# Mutating a nanobody against a DUF5615 domain

The target is a bacterial DUF5615 domain-containing protein.

Target sequence: MKLLFDENLSPKLVAALADVFPDSAHVDRAGLGSANDGTVWEYAREHGFTLVSKDSDFHEKSFLHGYPPKVIWIKRGNCTNKQIEMILRNKAEHIQAMINDPDAAFLILL

Starting nanobody, numbered sequentially: QVQLVESGGGSVQAGGSLRLSCAASGRTFDIHFTAWFRQAPGKERENVAVIAMFGGFTYYAESVKGRFTISRDNAKNTVYLQMNSLKPEDTAVYYCAASSSLTLKLKSTDQWDYWGQGTQVTVSS

Predicted starting complex, target first:
């Protein structure tokens, strides 16, 4: 189960969560640190990643090709990097179930 | 309780456009996803488009990509389906549906907690 963390999340999450989400990456390490949302989306689709984003604004993100990739949205305001790590760790079984469900496309984490 | 009311249906010639509205009332802040479904006579109800009520996620069925656009106006508690380049095979009753689930499933209808009454769209050749 591999996650791709977008630019609004700490790259340290990759190592911190390697026990539950091995082979995860951050867009900065993939050379996508300044790439637009469409390019990140295509990379995730091509490489079998589930996208993870934290976005408190209601910005439209278009998925022109639909599912895949699967998307996880962390809908939490003012969170520390440690709080984000704990959210993902505490929900790891739900995330893994969602990733493994061929019908599931999107998960909101509160 | 959430109530959904569709409007904007009607008859149109092939190639025409319609805009459907789904007005929501009640406890709408618990709604995470809104979708349009459609059902043609003798067919199963099918997902047409989905929008997340938070963030920018949208989904479209392959048969409508590039022709239909789902959007929302959260201040009015309303979700829209702009249908362009309509074809006779788009003829159906269109239903608005809403879900309080944190997980979106694209094929399942079980997650959709609230449904509107439906609005007829008829596309003649």
């Amino acid at each position: 189960m591999k996650l791709l963390f977008d630019e609004n999340l700490s790259p340290k999450l990759v190592a911190a969560l390697a026990d539950v989400f091995p082979d995860s990456a951050h867009v900065d390490r993939a050379g996508l640190g300044s790439a637009n949302d469409g390019t990140v989306w295509e990379y995730a689709r091509e490489h079998g990643f589930t996208l993870v984003s934290k976005d408190s604004d209601f910005h439209e993100k278009s998925f022109l090709h639909g599912y895949p990739p699967k998307v996880i949205w962390i809908k939490r305001g003012n969170c520390t990097n440690k709080q984000i790590e704990m959210i993902l760790r505490n929900k790891a079984e739900h995330i893994q179930a969602m990733i493994n469900d061929p019908d599931a496309a999107f998960l909101i984490l509160l | 309780q959430v109530q959904l009311v569709e409007s904007g249906g009607g008859s149109v010639q092939a190639g025409g456009s319609l805009r459907l509205s789904c007005a929501a009332s009640g406890r709408t802040f618990d709604i995470h996803f809104t979708a349009w479904f459609r059902q043609a006579p003798g067919k199963e109800r099918e997902n047409v488009a989905v929008i997340a009520m938070f963030g920018g996620f949208t989904y479209y069925a392959e048969s409508v990509k590039g022709r239909f656009t789902i959007s929302r106006d959260n201040a009015k508690n309303t979700v829209y389906l702009q249908m362009n380049s309509l074809k006779p095979e788009d003829t159906a009753v269109y239903y608005c549906a809403a879900s309080s689930s944190l997980t979106l499933k694209l094929k399942s209808t079980d997650q959709w907690d609230y449904w509107g009454q439906g609005t007829q769209v008829t596309v003649s050749s």

All structures here are computed, and every gain, loss or tie in binding is a prediction rather than a measurement.

## CDR3 and the target's C-terminal strand

Q: The nanobody's Leu102 shares a backbone hydrogen bond with target Ile108 and rests against Ile108 and Leu110, while its Trp112 makes no lasting contact. Would L102P/W112Y be predicted to improve on the starting design, our baseline?

A: No, a setback. Pro102 keeps the hydrogen bond but loses the hydrophobic packing, a likely cost. Tyr112 stays uninvolved, and binder Ser108 loses its backbone bond to target Asp103.

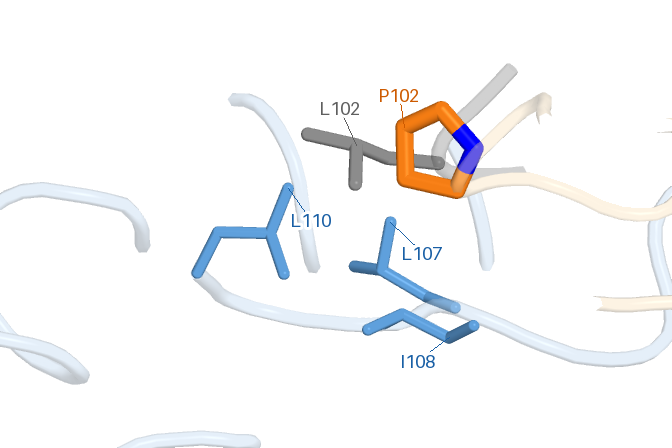
L102P beside target Leu107, Ile108 and Leu110, with the old side chain gray, the new one orange and target residues blue. Only one of the repeated predictions is pictured each time, with dashes for its possible hydrogen bonds; the text follows the consensus of the predictions, so the two can differ.

Q: Binder His32 also leans on target Ile108. Is H32A/L102P/S108V, which alters it along with Leu102 and Ser108, expected to increase affinity?

A: No, a large decrease is expected. No reliable pose emerges, perhaps because Ile108 loses two hydrophobic or ring-shaped neighbors at once.

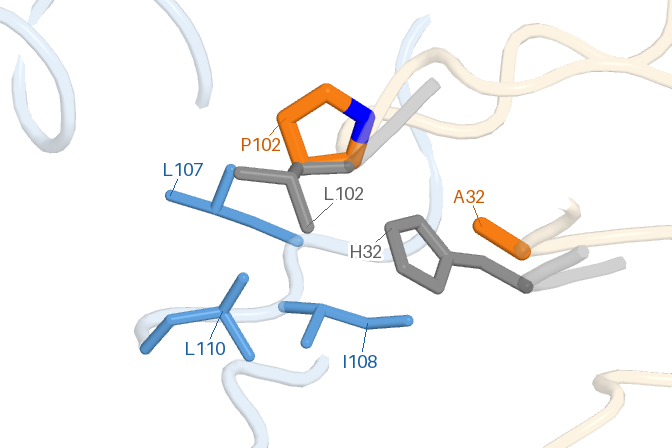
L102P and H32A near target Leu107, Ile108 and Leu110.

Q: Binder Leu104 pairs its backbone with target Ala105 and Phe106 and lies against the Phe106 ring. Should L102S/L104Y bind better or worse than the baseline?

A: Much worse, by prediction, and its placement is uncertain. A small polar residue and a bulky aromatic may be poor stand-ins for the leucines along this strand.

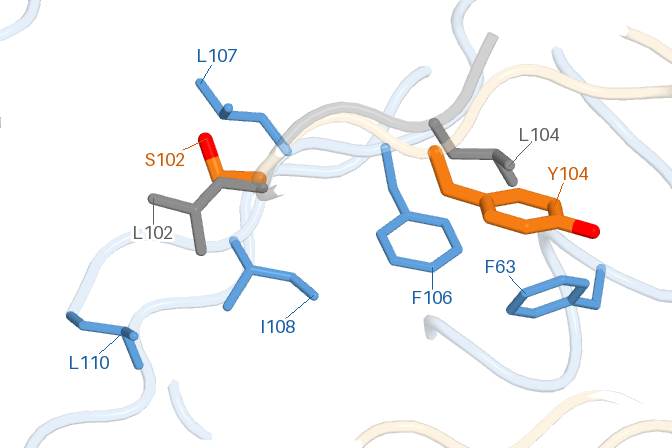
L104Y and L102S with target Phe63, Phe106, Ile108 and Leu110.

## The CDR2 turn and the flanks of CDR3

Q: In the binder, Gly55 grazes target Phe58 and His59, Gly56 bonds to the Lys61 backbone, and Thr103 brushes Met98, Ala104, Phe106 and Leu107. Would G55E/G56Y/T103A be a predicted improvement?

A: No, a major setback, with no dependable pose. Glycine allows backbone angles that other residues resist, so replacing both may strain the turn.

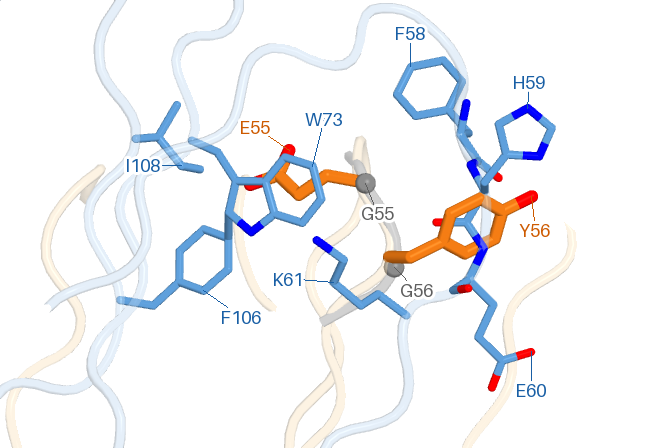
G56Y and G55E laid onto the baseline pose, near target Phe58, His59, Glu60 and Lys61.

Q: Binder Leu106 sits against target Tyr67 and Ala105, and both it and Lys107 hydrogen-bond to Asp103 through their backbones. Is L102F/L106I/K107R expected to raise affinity?

A: No, a steep drop is expected. Phe102 and Ile106 keep the leucines' packing partners, and Arg107 bonds to target Tyr67. But the hold on Asp103 loosens at binder positions 106 to 108, and His32 leaves target Ile108. The weakened Asp103 anchor is a plausible cause.

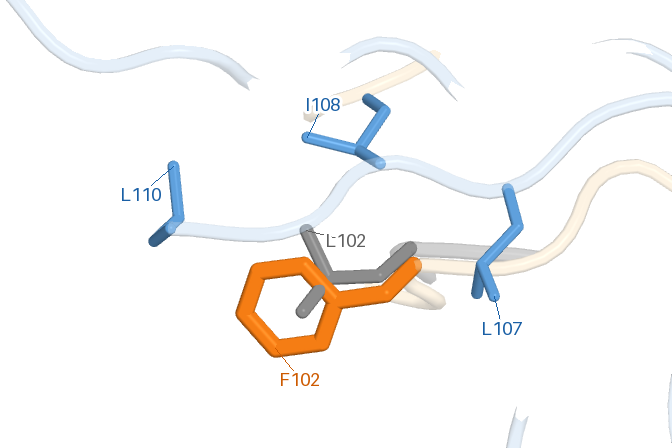
L102F against target Leu107, Ile108 and Leu110.

Q: Binder Lys105 forms a salt bridge with target Asp101 and lies along Asp103. If I order G55Q/L102R/K105R, which also replaces Gly55 and Leu102, should I expect better or worse binding?

A: Far worse, and the complex cannot be modelled convincingly. Arg105 preserves the charge, so the likelier culprits are a charged residue at hydrophobic position 102 and the missing glycine.

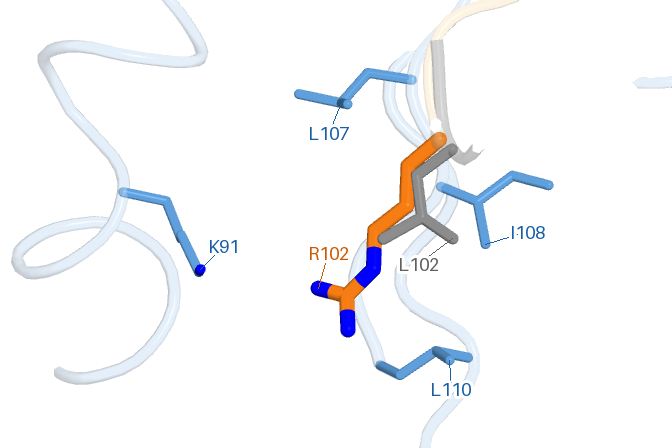
L102R with target Lys91, Leu107, Ile108 and Leu110.

Q: Binder Phe54 rests on target Lys75. Would F54M/G55Y/K105L, changing it along with Gly55 and the salt-bridging Lys105, be predicted to beat the baseline?

A: No, it falls far behind and finds no trustworthy pose. Leucine cannot pair with target Asp101, though the CDR2 mutations may matter as much.

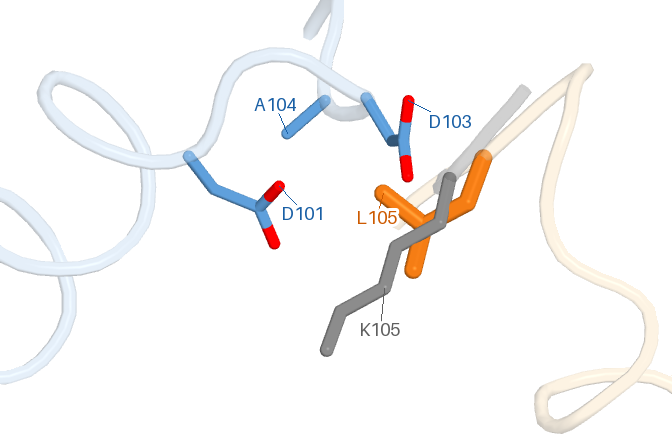
K105L beside target Asp101, Asp103 and Ala104.

Q: G56A/L104V changes the glycine bonded to target Lys61 and the leucine on target Phe106. Is higher affinity expected?

A: No, a large decrease is expected. Ala56 exchanges the Lys61 bond for contact with target His59, while Val104 keeps the leucine's backbone bonds and its contact with Phe106. These modest changes do not explain so large a loss.

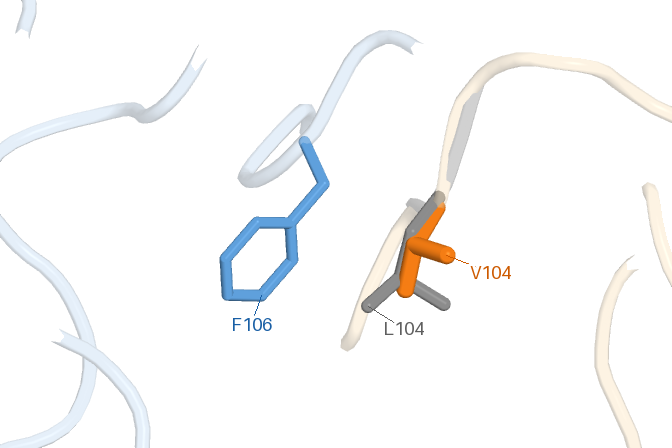
L104V next to target Phe106.

## Around the target's Phe106

Q: Binder Phe33 covers target Phe106 and Ile108, and binder Phe57 meets Phe63 and Phe106. Is F33M/G55T/F57I, which also replaces Gly55, predicted to bind better or worse?

A: Much worse, with no settled binding position. Removing both rings probably leaves Phe106 poorly covered, and threonine may also disturb the turn.

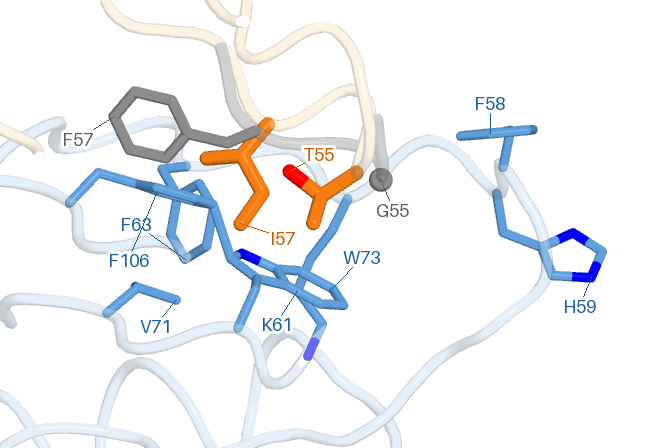
F57I and G55T laid onto the baseline pose, with target Phe58, His59, Phe63, Trp73 and Phe106.

Q: Binder Tyr59 only skims target Gly66 and Tyr67. Would G56V/Y59F/L102I, which also changes the backbone-bonding Gly56 and Leu102, be a predicted step up?

A: No, it's a lateral change. Val56 trades the Lys61 bond for packing against target Glu60 and Lys61, and Phe59 settles on Gly66. Ile102 keeps its backbone bond but turns to target Leu107. Binder Phe54 gains target Phe106 and Ile108, and Phe57 gains Trp73, so the new packing may offset the losses.

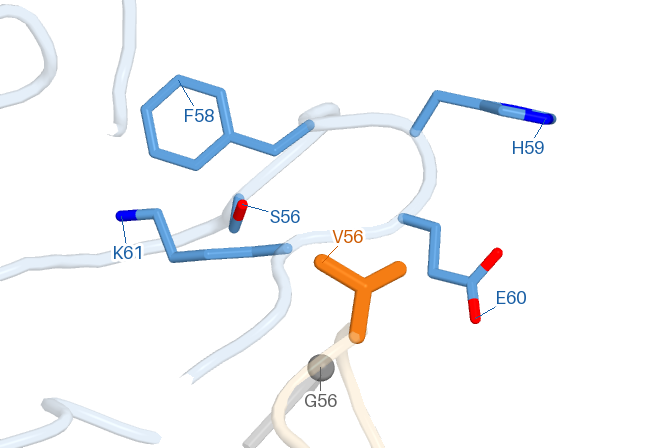
G56V near target Phe58, His59, Glu60 and Lys61.

Q: Binder Ala52 has no consistent contact, and Gly56 has its backbone bond to target Lys61. Is A52L/G56R expected to increase affinity?

A: Yes, an increase is expected, and this mutant becomes the baseline. Leu52 reaches target Trp73 and Phe106, while Arg56 gives up the bond and only brushes Glu60, Ser62 and Phe63. Filling space beside the aromatic rings is the likelier benefit, although neither mutation is tested alone.

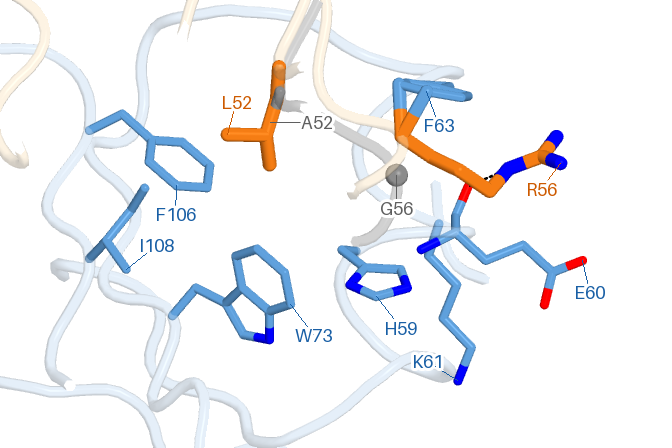
G56R and A52L with target Glu60, Phe63, Trp73 and Phe106.

Q: In this baseline, binder Gly55 has no lasting contact and Leu104 still pairs with target Ala105 and Phe106. Should G55D/L104Y bind better or worse?

A: Worse; predicted binding drops. Asp55 bonds to target His59 and touches Trp73, and Tyr104 adds Phe63 while keeping its backbone bonds. However, the pose shifts: binder His32 leaves Ile108, Phe57 moves from Phe106 to Phe63, and Leu106 loses some bonding to Asp103. The new contacts seem not to repay that displacement.

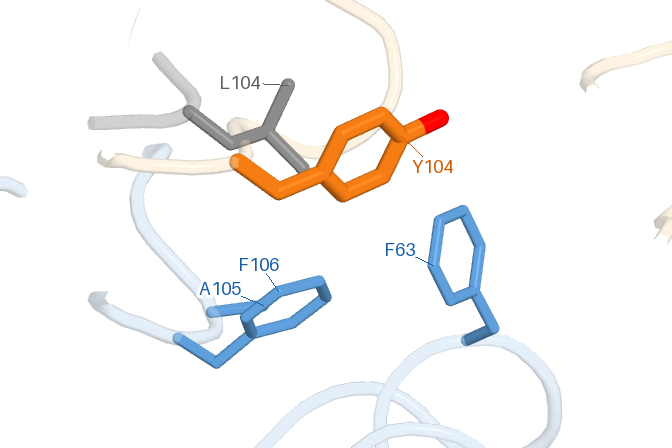
L104Y with target Phe63, Ala105 and Phe106.

Q: Binder Leu52 nestles against target Trp73 and Phe106, and Arg56 lightly touches Glu60, Ser62 and Phe63. Would L52Y/R56F be predicted to improve our hit?

A: No, a setback. Tyr52 contacts target Ile108 instead of the two rings, and Phe56 lies against Glu60. Tyrosine may be too large for the leucine's niche, and a positive charge is lost beside an acidic residue.

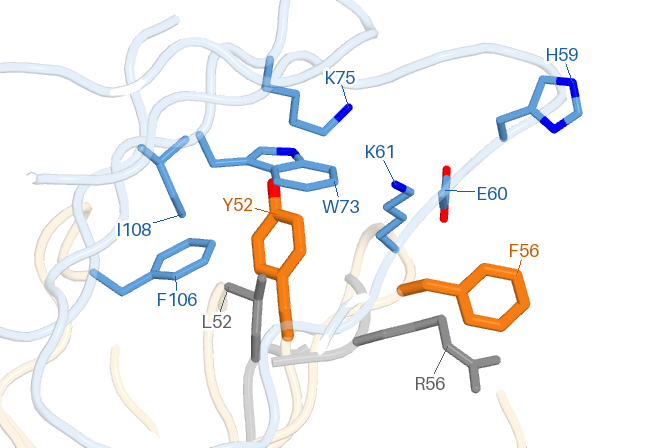
R56F and L52Y with target Glu60, Trp73, Phe106 and Ile108.

## The target's acidic patches and Trp73

Q: R56K/L102S/K107S changes the arginine near target Glu60, the leucine on Ile108 and Leu110, and the lysine along Asp103. Is affinity expected to rise?

A: No, a decrease is expected. Lys56 makes no stable contact, and Ser102 holds Ile108 but loses Leu110. Ser107 keeps the backbone bond to Asp103 and adds one from its hydroxyl, so the loss more likely comes from the other mutations.

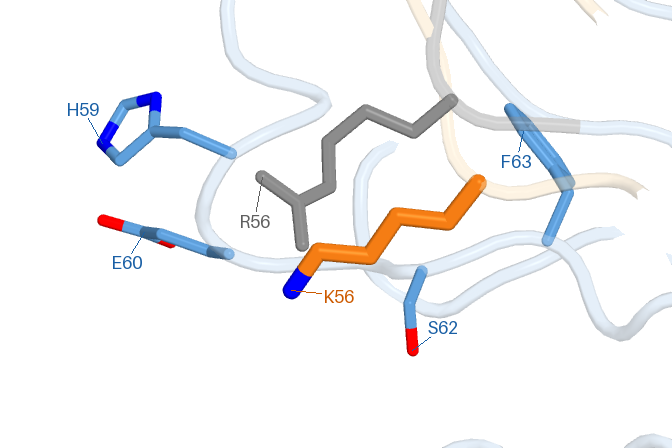
R56K near target His59, Glu60, Ser62 and Phe63.

Q: Binder Leu106 contacts target Tyr67 and Ala105, Ser108 bonds to Asp103, and Gly55 is free of the target. Is G55T/L106A/S108N predicted to bind better or worse?

A: Far worse, and no credible pose is found. Alanine is probably too short to span Tyr67 and Ala105, but the lost glycine is again a suspect.

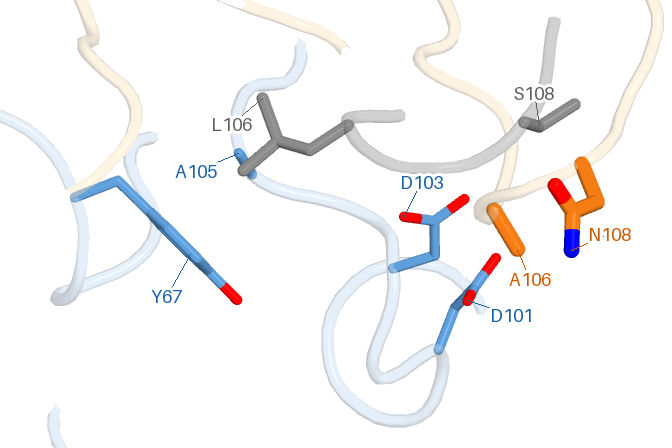
L106A and S108N laid onto the baseline pose, with target Tyr67, Asp101, Asp103 and Ala105.

Q: Binder Phe54 now only grazes target Trp73 and Lys75, Phe57 rests on Phe106, and Lys107 lies along Asp103. Would F54E/F57W/K107S be predicted to outdo the baseline?

A: Yes, an improvement, and it takes over as the baseline. Glu54 forms a salt bridge with target Lys75 and lies against Trp73. Trp57 spreads across Phe58, Ala105 and Phe106 and bonds to the Gly66 backbone, while Ser107 again offers Asp103 its hydroxyl. Each suits its partners chemically, so all may contribute.

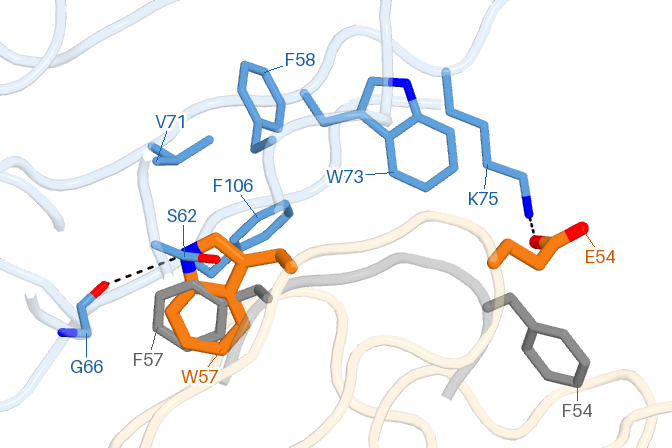
F57W and F54E with target Phe58, Gly66, Trp73, Lys75 and Phe106.

Q: Binder Phe33 covers target Phe106 and Ile108, while Thr103 makes glancing contact with Ala104, Phe106 and Leu107. Is F33H/T103V expected to increase affinity?

A: No, a decrease is expected. Val103 gains a firmer contact with Leu107, but His33 hardly reaches Phe106 and Ile108. A smaller, more polar ring probably suits this greasy patch less well.

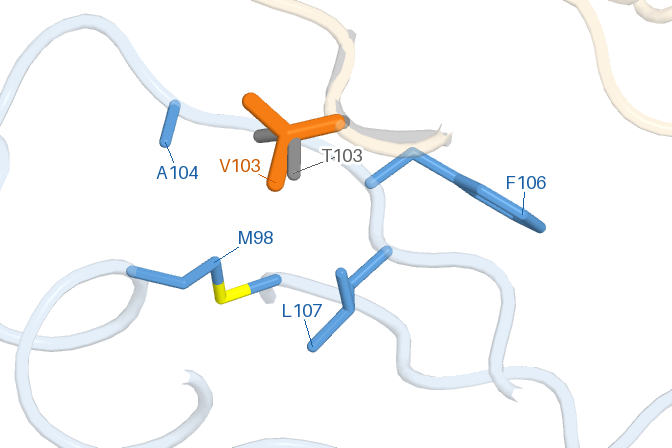
T103V among target Met98, Ala104, Phe106 and Leu107.

Q: Binder Leu52 touches target Trp73 and Phe106, and Glu54 engages Trp73 and Lys75. If I order L52M/E54D, should binding be better or worse?

A: Worse, by prediction. Met52 keeps both rings and adds target Ile108. Asp54 keeps the salt bridge but loses Trp73, which suggests that glutamate's extra length matters, though methionine's flexibility could also carry a cost.

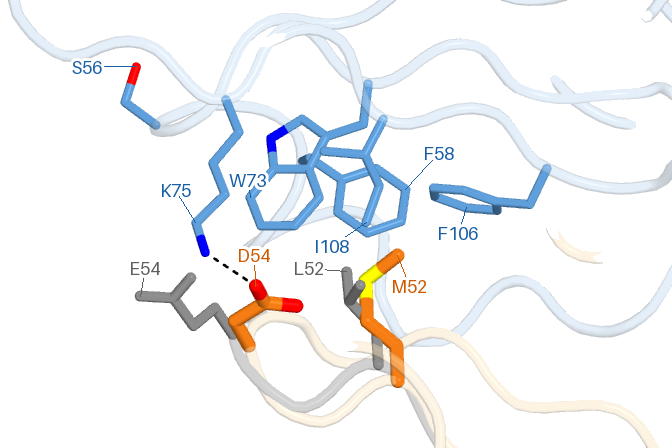
L52M and E54D with target Trp73, Lys75, Phe106 and Ile108.

Q: Binder Arg56 now lies against target Asp57 and His59, Tyr59 sits on Gly66, and Thr103 skims Ala104, Phe106 and Leu107. Would R56S/Y59E/T103G be a predicted improvement?

A: No, a large setback, with no well-defined pose. All three side chains shrink, which may strip away packing, and glycine could loosen the stretch of CDR3 that pairs with the target.

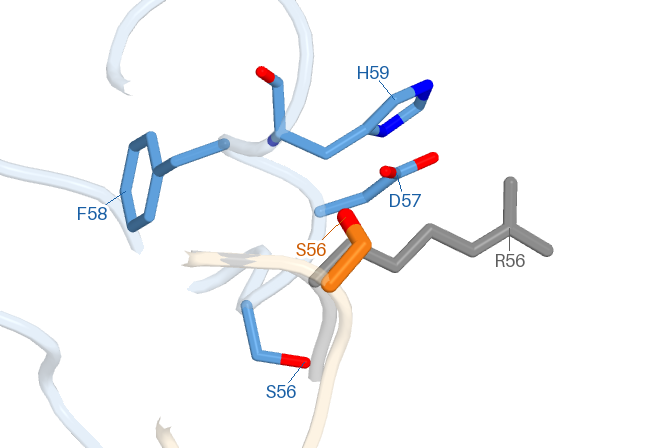
R56S laid onto the baseline pose, near target Ser56, Asp57, Phe58 and His59.

## What this target wants from a binder

The best design carries A52L/F54E/G56R/F57W/K107S. It is predicted to bind far better than the starting nanobody, and its interface is modelled with confidence.

Final sequence: QVQLVESGGGSVQAGGSLRLSCAASGRTFDIHFTAWFRQAPGKERENVAVILMEGRWTYYAESVKGRFTISRDNAKNTVYLQMNSLKPEDTAVYYCAASSSLTLKLSSTDQWDYWGQGTQVTVSS

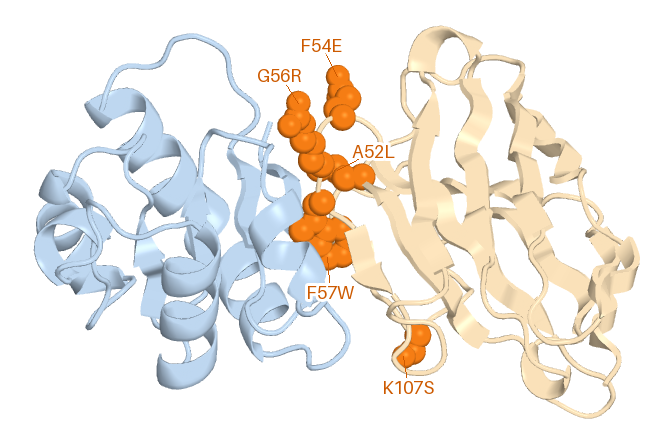
The final complex, with the target pale blue, the binder pale orange and the side chains that differ from the start as orange spheres.

Every mutant combines mutations, so preferences at single positions are inferences.

The predictions favor a CDR3 that pairs its backbone with the target's C-terminal strand, with leucines at binder positions 102, 104 and 106. Isoleucine at 102 appears tolerable. Binder Lys105 supplies a positive charge for target Asp101, and Ser107 and Ser108 hold Asp103 through hydrogen bonds.

They also favor close hydrophobic cover over target Trp73, Phe106 and Ile108, provided by the binder's His32, Phe33, a medium-sized aliphatic residue at 52 and a broad aromatic at 57. At the rim, glutamate at binder position 54 is long enough to reach both target Lys75 and Trp73. Arginine is the best-supported choice at 56, beside target Asp57 and His59, though its contacts vary.

The predictions argue against proline or polar residues at binder position 102, tyrosine at 52 or 104, and giving up Phe33. Every mutant that replaces Gly55 also fares worse, even though that glycine hardly touches the target. Added contacts alone do not ensure better predicted binding, especially when they cost the existing grip on target Phe106, Ile108 or Asp103.